# A minibinder against a folate pathway kinase

A leucine lies exposed on a helix of 2-amino-4-hydroxy-6-hydroxymethyldihydropteridine diphosphokinase from Desulfovibrionaceae, with a second leucine and several charged residues nearby. An 87-residue minibinder lays its sheet across this site. All structures and binding outcomes here are computed, not measured.

Target sequence: MCLGSNLGDPVRNLARALERLGRVSGVRPGGASRVYRTQPQDKPDQPWFANQVARVLCDRTVSPEALLDALLGIELELGRDRGTGPDAPERFGPRIIDLDLLLFGGLVLRTARLELPHPRMERRAFVLVPLAELAPGLRLPAGHTVEEALSRLVFQVVPGPQGEEIRQ

Starting binder: MRAYRFSFRDSSGRRYRGYVEVDDDTYRIVKVLIVNLDEGELPQAVDSDELELSAEEYAEYADAARRGSLSREALRRLGLRALEKLR

Backbone model:
Amino acid sequence: MCLGSNLGDPVRNLARALERLGRVSGVRPGGASRVYRTQPQDKPDQPWFANQVARVLCDRTVSPEALLDALLGIELELGRDRGTGPDAPERFGPRIIDLDLLLFGGLVLRTARLELPHPRMERRAFVLVPLAELAPGLRLPAGHTVEEALSRLVFQVVPGPQGEEIRQ
Amino acid sequence: MRAYRFSFRDSSGRRYRGYVEVDDDTYRIVKVLIVNLDEGELPQAVDSDELELSAEEYAEYADAARRGSLSREALRRLGLRALEKLR
Repeated sequence: MCLGSNLGDPVRNLARALERLGRVSGVRPGGASRVYRTQPQDKPDQPWFANQVARVLCDRTVSPEALLDALLGIELELGRDRGTGPDAPERFGPRIIDLDLLLFGGLVLRTARLELPHPRMERRAFVLVPLAELAPGLRLPAGHTVEEALSRLVFQVVPGPQGEEIRQ
Repeated sequence: MRAYRFSFRDSSGRRYRGYVEVDDDTYRIVKVLIVNLDEGELPQAVDSDELELSAEEYAEYADAARRGSLSREALRRLGLRALEKLR
């Protein structure tokens, strides 16, 4: 799975999300990459993202949809409080954490709720760089490895003031 | 998939965040997720089948979503229905 944050304290937000994930029934931590910094694609004056990839180990009874529900629930829990009182905004506040399911074993799945492998992961250095750190030899359902997928991208990993930066 | 995020309170005044998934093609309610902000409980999900909405209720929500969006009041009703089914 891929974790991202660019609001508040992004590194702390990633750590909180991982802690909540470890409490999910039938789900255990299986390792996490280092945290990387990436520039927002849409608006260059937004805060940079902190991105990380984590592996989880699921009991046989945990379906990919149940895991998706847990991820969405953690996003909802950790989202910004909308405030209280008569002047509080009516709508839910901006999300401070994004949790994306990339893979679920070798499963190939396309439903209204979920597509696995994640349809854009192989074009994204901010996904593949940290994923290759954890599992360079992991074979994707299409047959090639994560490291082979990464070799197809043009990107750089360079030092930066807040940690290693992925530039694509 | 279309998602609606909202806040609501139960009859005792407890604060919740809600998440409603709606199918982009059929406009049916797919799932409701609930987080209790006051007690620190893990998020809970209620599937469309578990909501036990009548055919008329499903059609009403689908029509509202098709016309543009689920209203704040409709979302609150869905959140309260999901809480009822978790009890």

That leucine, target L76, meets binder R17, Y19 and V35. Binder K31 and E21 form salt bridges with target D69 and R113, respectively. Each variant makes substitutions in the parent sequence, the best binder so far.

## The first two strands

The first variant combines A to P at position 3 with R to I at position 5. Per the model, the pair probably lowers affinity sharply. Binder A3 has no steady target contact, and R5 sits near the like-charged target R95. The variant cannot be placed reliably, so relieving that repulsion brings no visible benefit.

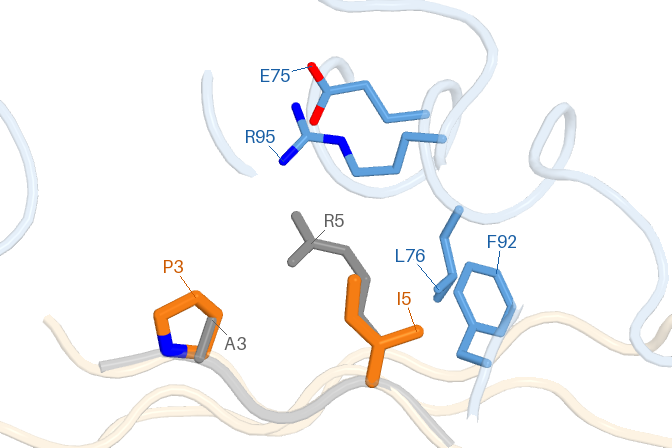
A to P at position 3 and R to I at position 5 are overlaid on the parent pose, with old side chains gray, new ones orange, and target E75, L76, F92 and R95 blue. Here and below, any dashes link polar atoms that lie close in one sampled model; some don't hold up in repeat predictions, and the text doesn't count them.

With G to A at position 18 and E to R at position 21, the complex is likely much looser. No dependable pose emerges. Arginine would turn the salt bridge with target R113 into a repulsion, while alanine adds bulk where glycine grazes target L76. Either could contribute.

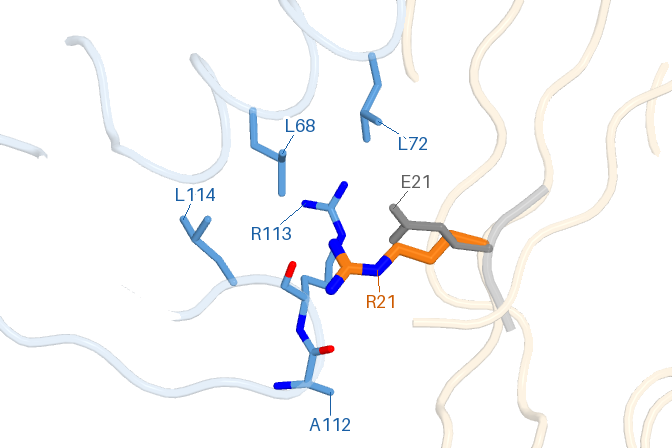
E to R at position 21 is overlaid on the parent pose near target L72, A112 and R113.

R to I at position 5 alone is expected to lower affinity. It removes the positive charge near target R95, yet leaves the binding mode uncertain. The contacts do not explain the loss.

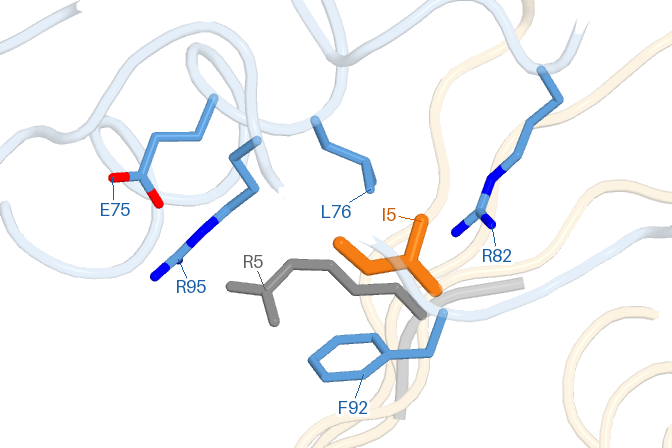
R to I at position 5 appears with target L76, F92 and R95.

If the binder takes A to P at position 3 and E to P at position 52, it is predicted to bind far more strongly. Neither position holds a steady target contact before or after, and binder E21 loses its packing against target R113. Proline restricts the backbone and may favor a suitable shape in strand 1 or the loop at 52, but the contacts offer no explanation. Both prolines enter the parent sequence.

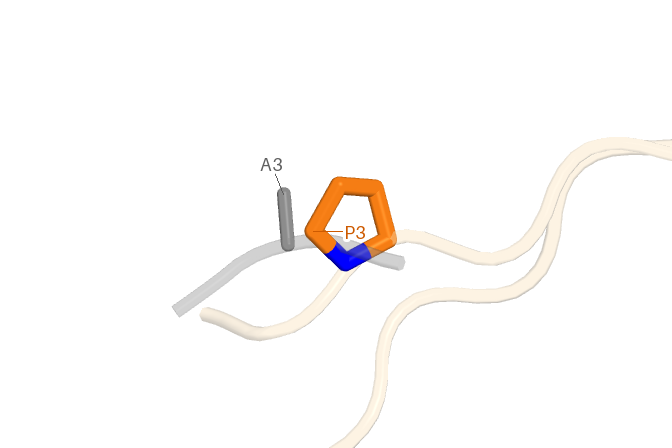
A to P at position 3 is shown, with no target residue close enough to draw.

## The sheet over the target helix

R to L at position 5 with V to A at position 35 probably weakens binding greatly, according to the model. Binder R5 now only brushes target E90, whereas V35 on strand 3 rests against target L76 and E77. Alanine may leave that patch underfilled, although the pair gives no trustworthy structure to check.

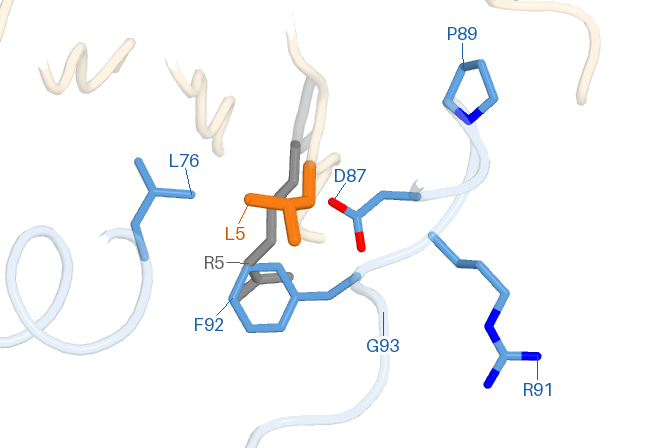
R to L at position 5 appears with target L76, P89 and F92.

A binder bearing Y to I at position 19 and V to R at position 35 likely forms a far looser complex. Both original side chains cover target L76, and Y19 also reaches target L72. The new arrangement is unresolved. Isoleucine may lack the reach, and arginine may fit poorly in valine's compact space.

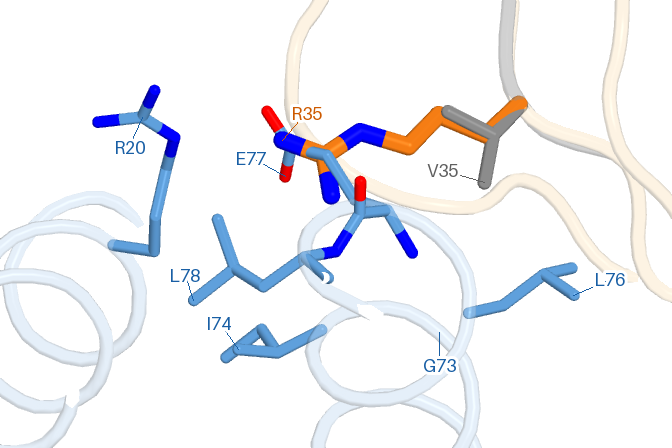
V to R at position 35 is overlaid on the parent pose near target G73, L76 and E77.

S to Y at position 7 with L to E at position 42 is expected to reduce affinity steeply. Binder S7 hydrogen bonds to target D81, and loop residue L42 lightly touches target R20 and R23. Glutamate looks complementary to those arginines, but no convincing pose results. Tyrosine's bulk or the loss of leucine's nonpolar surface could be responsible.

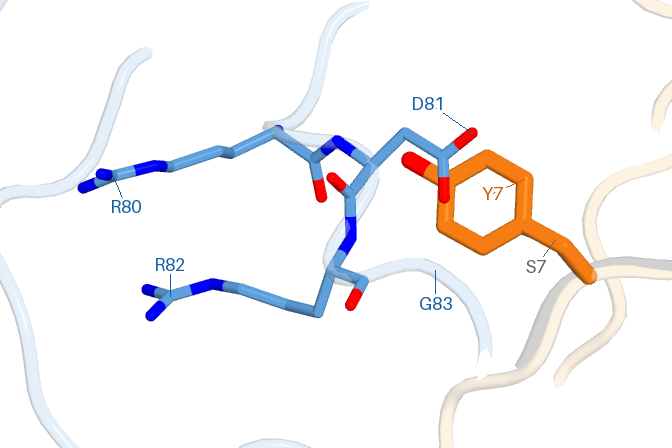
S to Y at position 7 is overlaid on the parent pose near target R80, D81 and R82.

If the proline-bearing parent takes R to I at position 5, it is predicted to bind far less strongly. Where arginine grazes target E90, isoleucine packs against target L76 and F92 and makes a backbone hydrogen bond with E90. However, the binder shifts, breaking hydrogen bonds from its S7 to target D81 and from its R17 to the backbone of target E77. The local gains seem to cost more elsewhere.

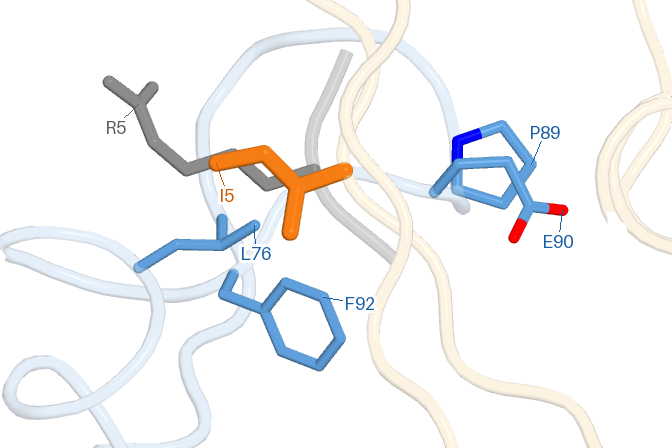
R to I at position 5 appears with target L76, E90 and F92.

## Strand 3 and an outlying loop

Per the model, G to L at position 18 with L to F at position 33 probably cuts affinity severely. Binder G18 skims target L76, and L33 lies against target D69 and L72. The variant has no well-defined placement. Both substitutions add volume, which may crowd the sheet or the interface.

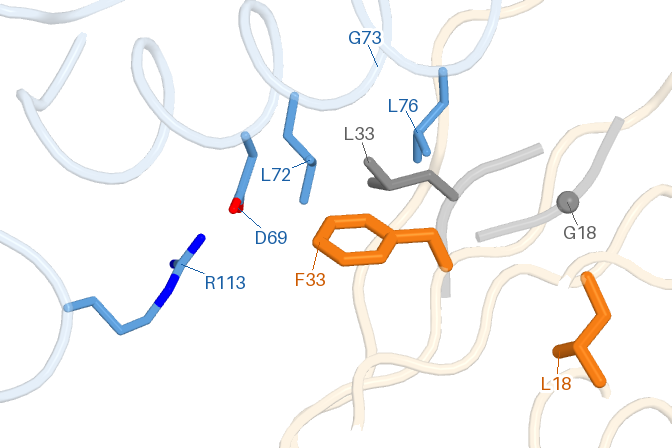
G to L at position 18 and L to F at position 33 appear with target D69, L72 and L76.

The complex with K to Q at position 31 is likely much looser. Lysine contacts target D69 and R113, while the glutamine variant cannot be positioned with confidence. Neutral glutamine cannot keep the salt bridge to D69, suggesting that this attraction outweighs the repulsion from R113.

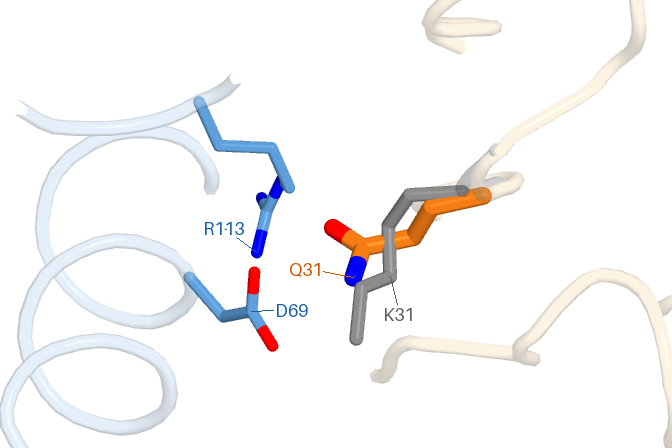
K to Q at position 31 is overlaid on the parent pose beside target D69 and R113.

L to A at position 70 is expected to lower affinity greatly. This loop leucine has no steady target contact, and alanine just reaches target P89. Binder R5 and V35 gain packing against target L76 and G73, respectively, while binder A45 leaves target D69. Leucine may matter indirectly, by supporting the binder's shape.

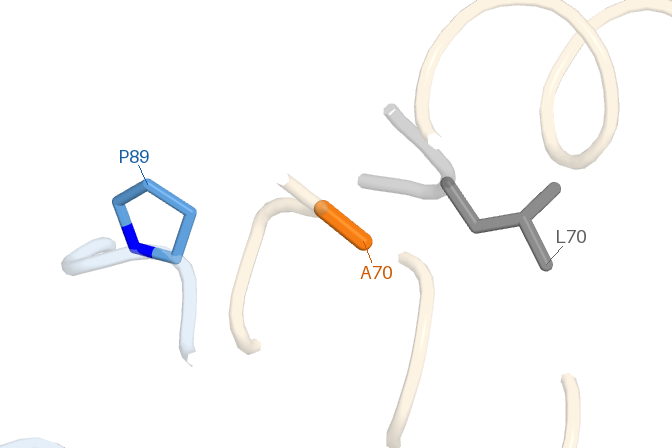
L to A at position 70 appears with target P89.

Given L to F at both positions 33 and 70, the binder is predicted to hold far less strongly. Of the two leucines, only L33 steadily contacts the target, at D69 and L72. Again a variant with F33 lacks a reliable pose, hinting that the ring fits poorly, though it is never tested alone.

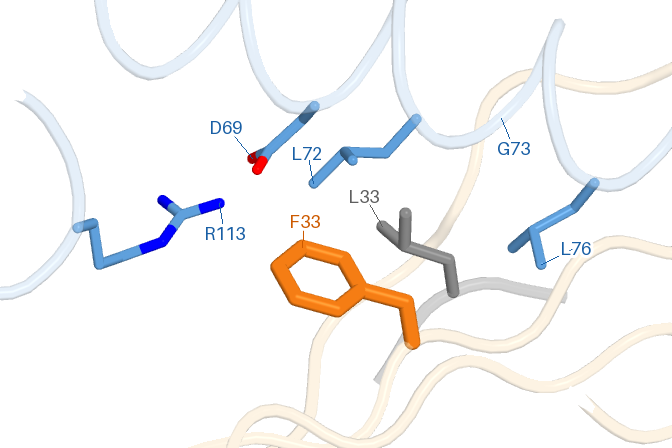
L to F at position 33 appears with target D69, L72 and G73.

## The sheet's flanks and surrounding loops

The model indicates that R to I at position 5 with Y to R at position 19 probably boosts affinity. R19 keeps tyrosine's packing against target L72 and L76, plausibly through its long aliphatic stem. Position 5 trades a glancing contact with target E90 for light contacts with target L76, R80 and G85 through A88. Binder R72 gains packing against target P86, while binder S7 loses its bond to target D81. Since I5 alone is unfavorable in this same parent, R19 makes the difference in its presence. Both substitutions are carried forward.

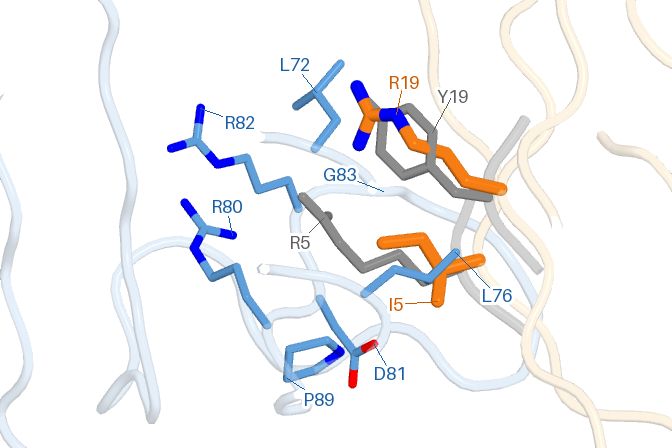
R to I at position 5 and Y to R at position 19 appear with target L72, L76, R80 and D81.

With R to E at position 2 and E to K at position 21, the complex is likely far looser. Binder R2 has no lasting target contact, but E21 pairs with target R113. The pose becomes uncertain, as it does with arginine at 21. Repulsion fits both results, though each includes another substitution.

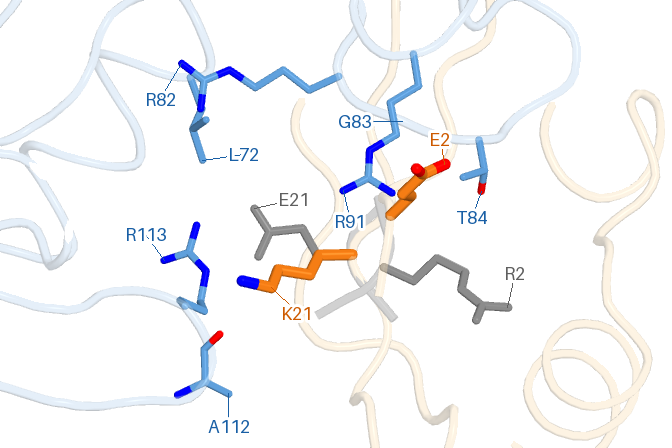
R to E at position 2 and E to K at position 21 are overlaid on the parent pose with target R82, R91 and R113.

M to N at position 1 with S to Y at position 7 is expected to weaken binding sharply. Binder M1 lies against target A112 and R113, while S7 now lacks a steady partner. No credible placement is found. The shorter, polar asparagine may forfeit methionine's packing, or tyrosine may again be too bulky.

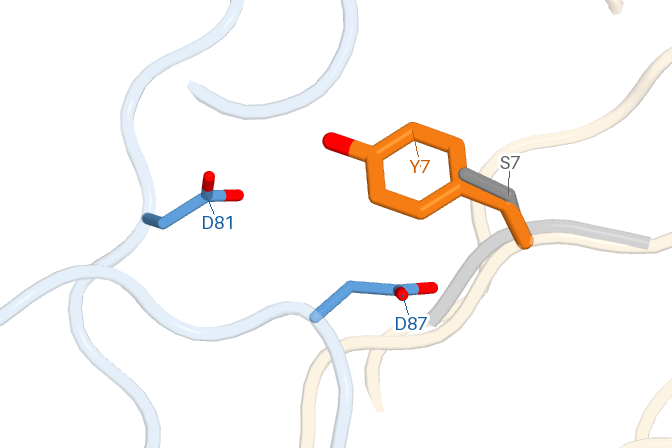
S to Y at position 7 is overlaid on the parent pose near target D81 and D87.

If the binder takes E to T at position 39, it is predicted to bind more strongly. Neither residue steadily touches the target. Nearby binder L42 gains packing against target V24, while binder R17 loses its hydrogen bond to the backbone of target E77. Threonine may let the loop settle more favorably, and it joins the parent sequence.

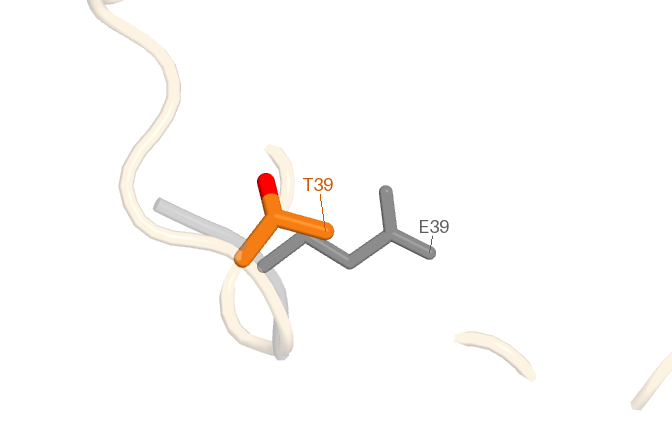
E to T at position 39 is shown, with no target residue close enough to draw.

Per the model, S to L at position 48 with L to F at position 70 probably lowers affinity greatly. Neither new loop residue makes a steady target contact, and L70's slight touch on target P86 disappears. Binder I5 gains packing against target L76, and binder L33 replaces K31 in packing against target D69. Disturbing K31 may contribute, but neither substitution can be singled out.

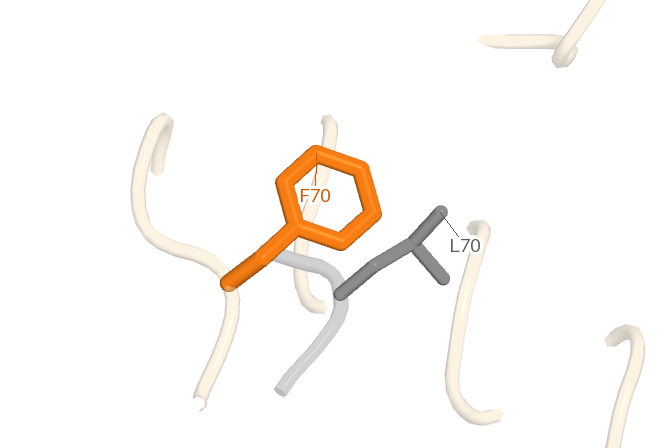
L to F at position 70 is shown, with no target residue close enough to draw.

## The whole interface

The best design carries P3, I5, R19, T39 and P52. Its interface is confidently modelled, and its predicted binding is far stronger than the starting binder's.

Final binder: MRPYIFSFRDSSGRRYRGRVEVDDDTYRIVKVLIVNLDTGELPQAVDSDELPLSAEEYAEYADAARRGSLSREALRRLGLRALEKLR

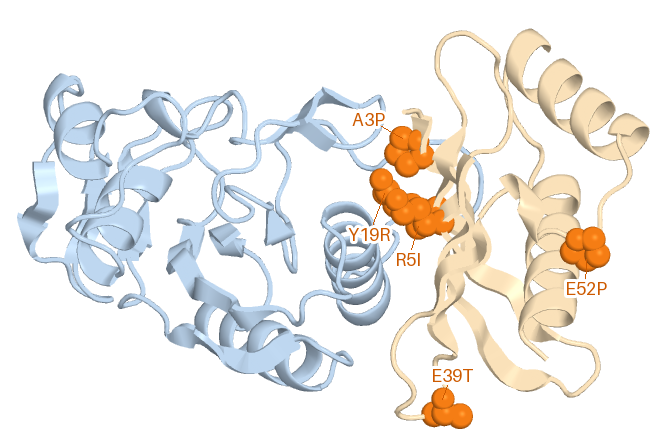
The final complex shows the target in pale blue and the binder in pale orange, with side chains that differ from the start as orange spheres.

The predictions favor a sheet that covers target L72 and L76, using a long side chain at binder position 19 and aliphatic residues at 33 and 35. Binder R17 adds packing and hydrogen bonds to the backbone of target L76 and G79. Beside this patch, they favor a positive residue at 31 for target D69 and a negative one at 21 for target R113. At the rim, nonpolar binder M1 meets target A112 and R113, and binder L42 meets target R23 and V24.

They also favor residues with little direct contact: the proline pair, T39 and L70. They argue against neutralizing position 31, shrinking position 70, or introducing I5 without R19. On the less certain evidence of paired substitutions, they also disfavor positive charge at 21, extra bulk at 7, 18 or 33, and alanine or arginine at 35.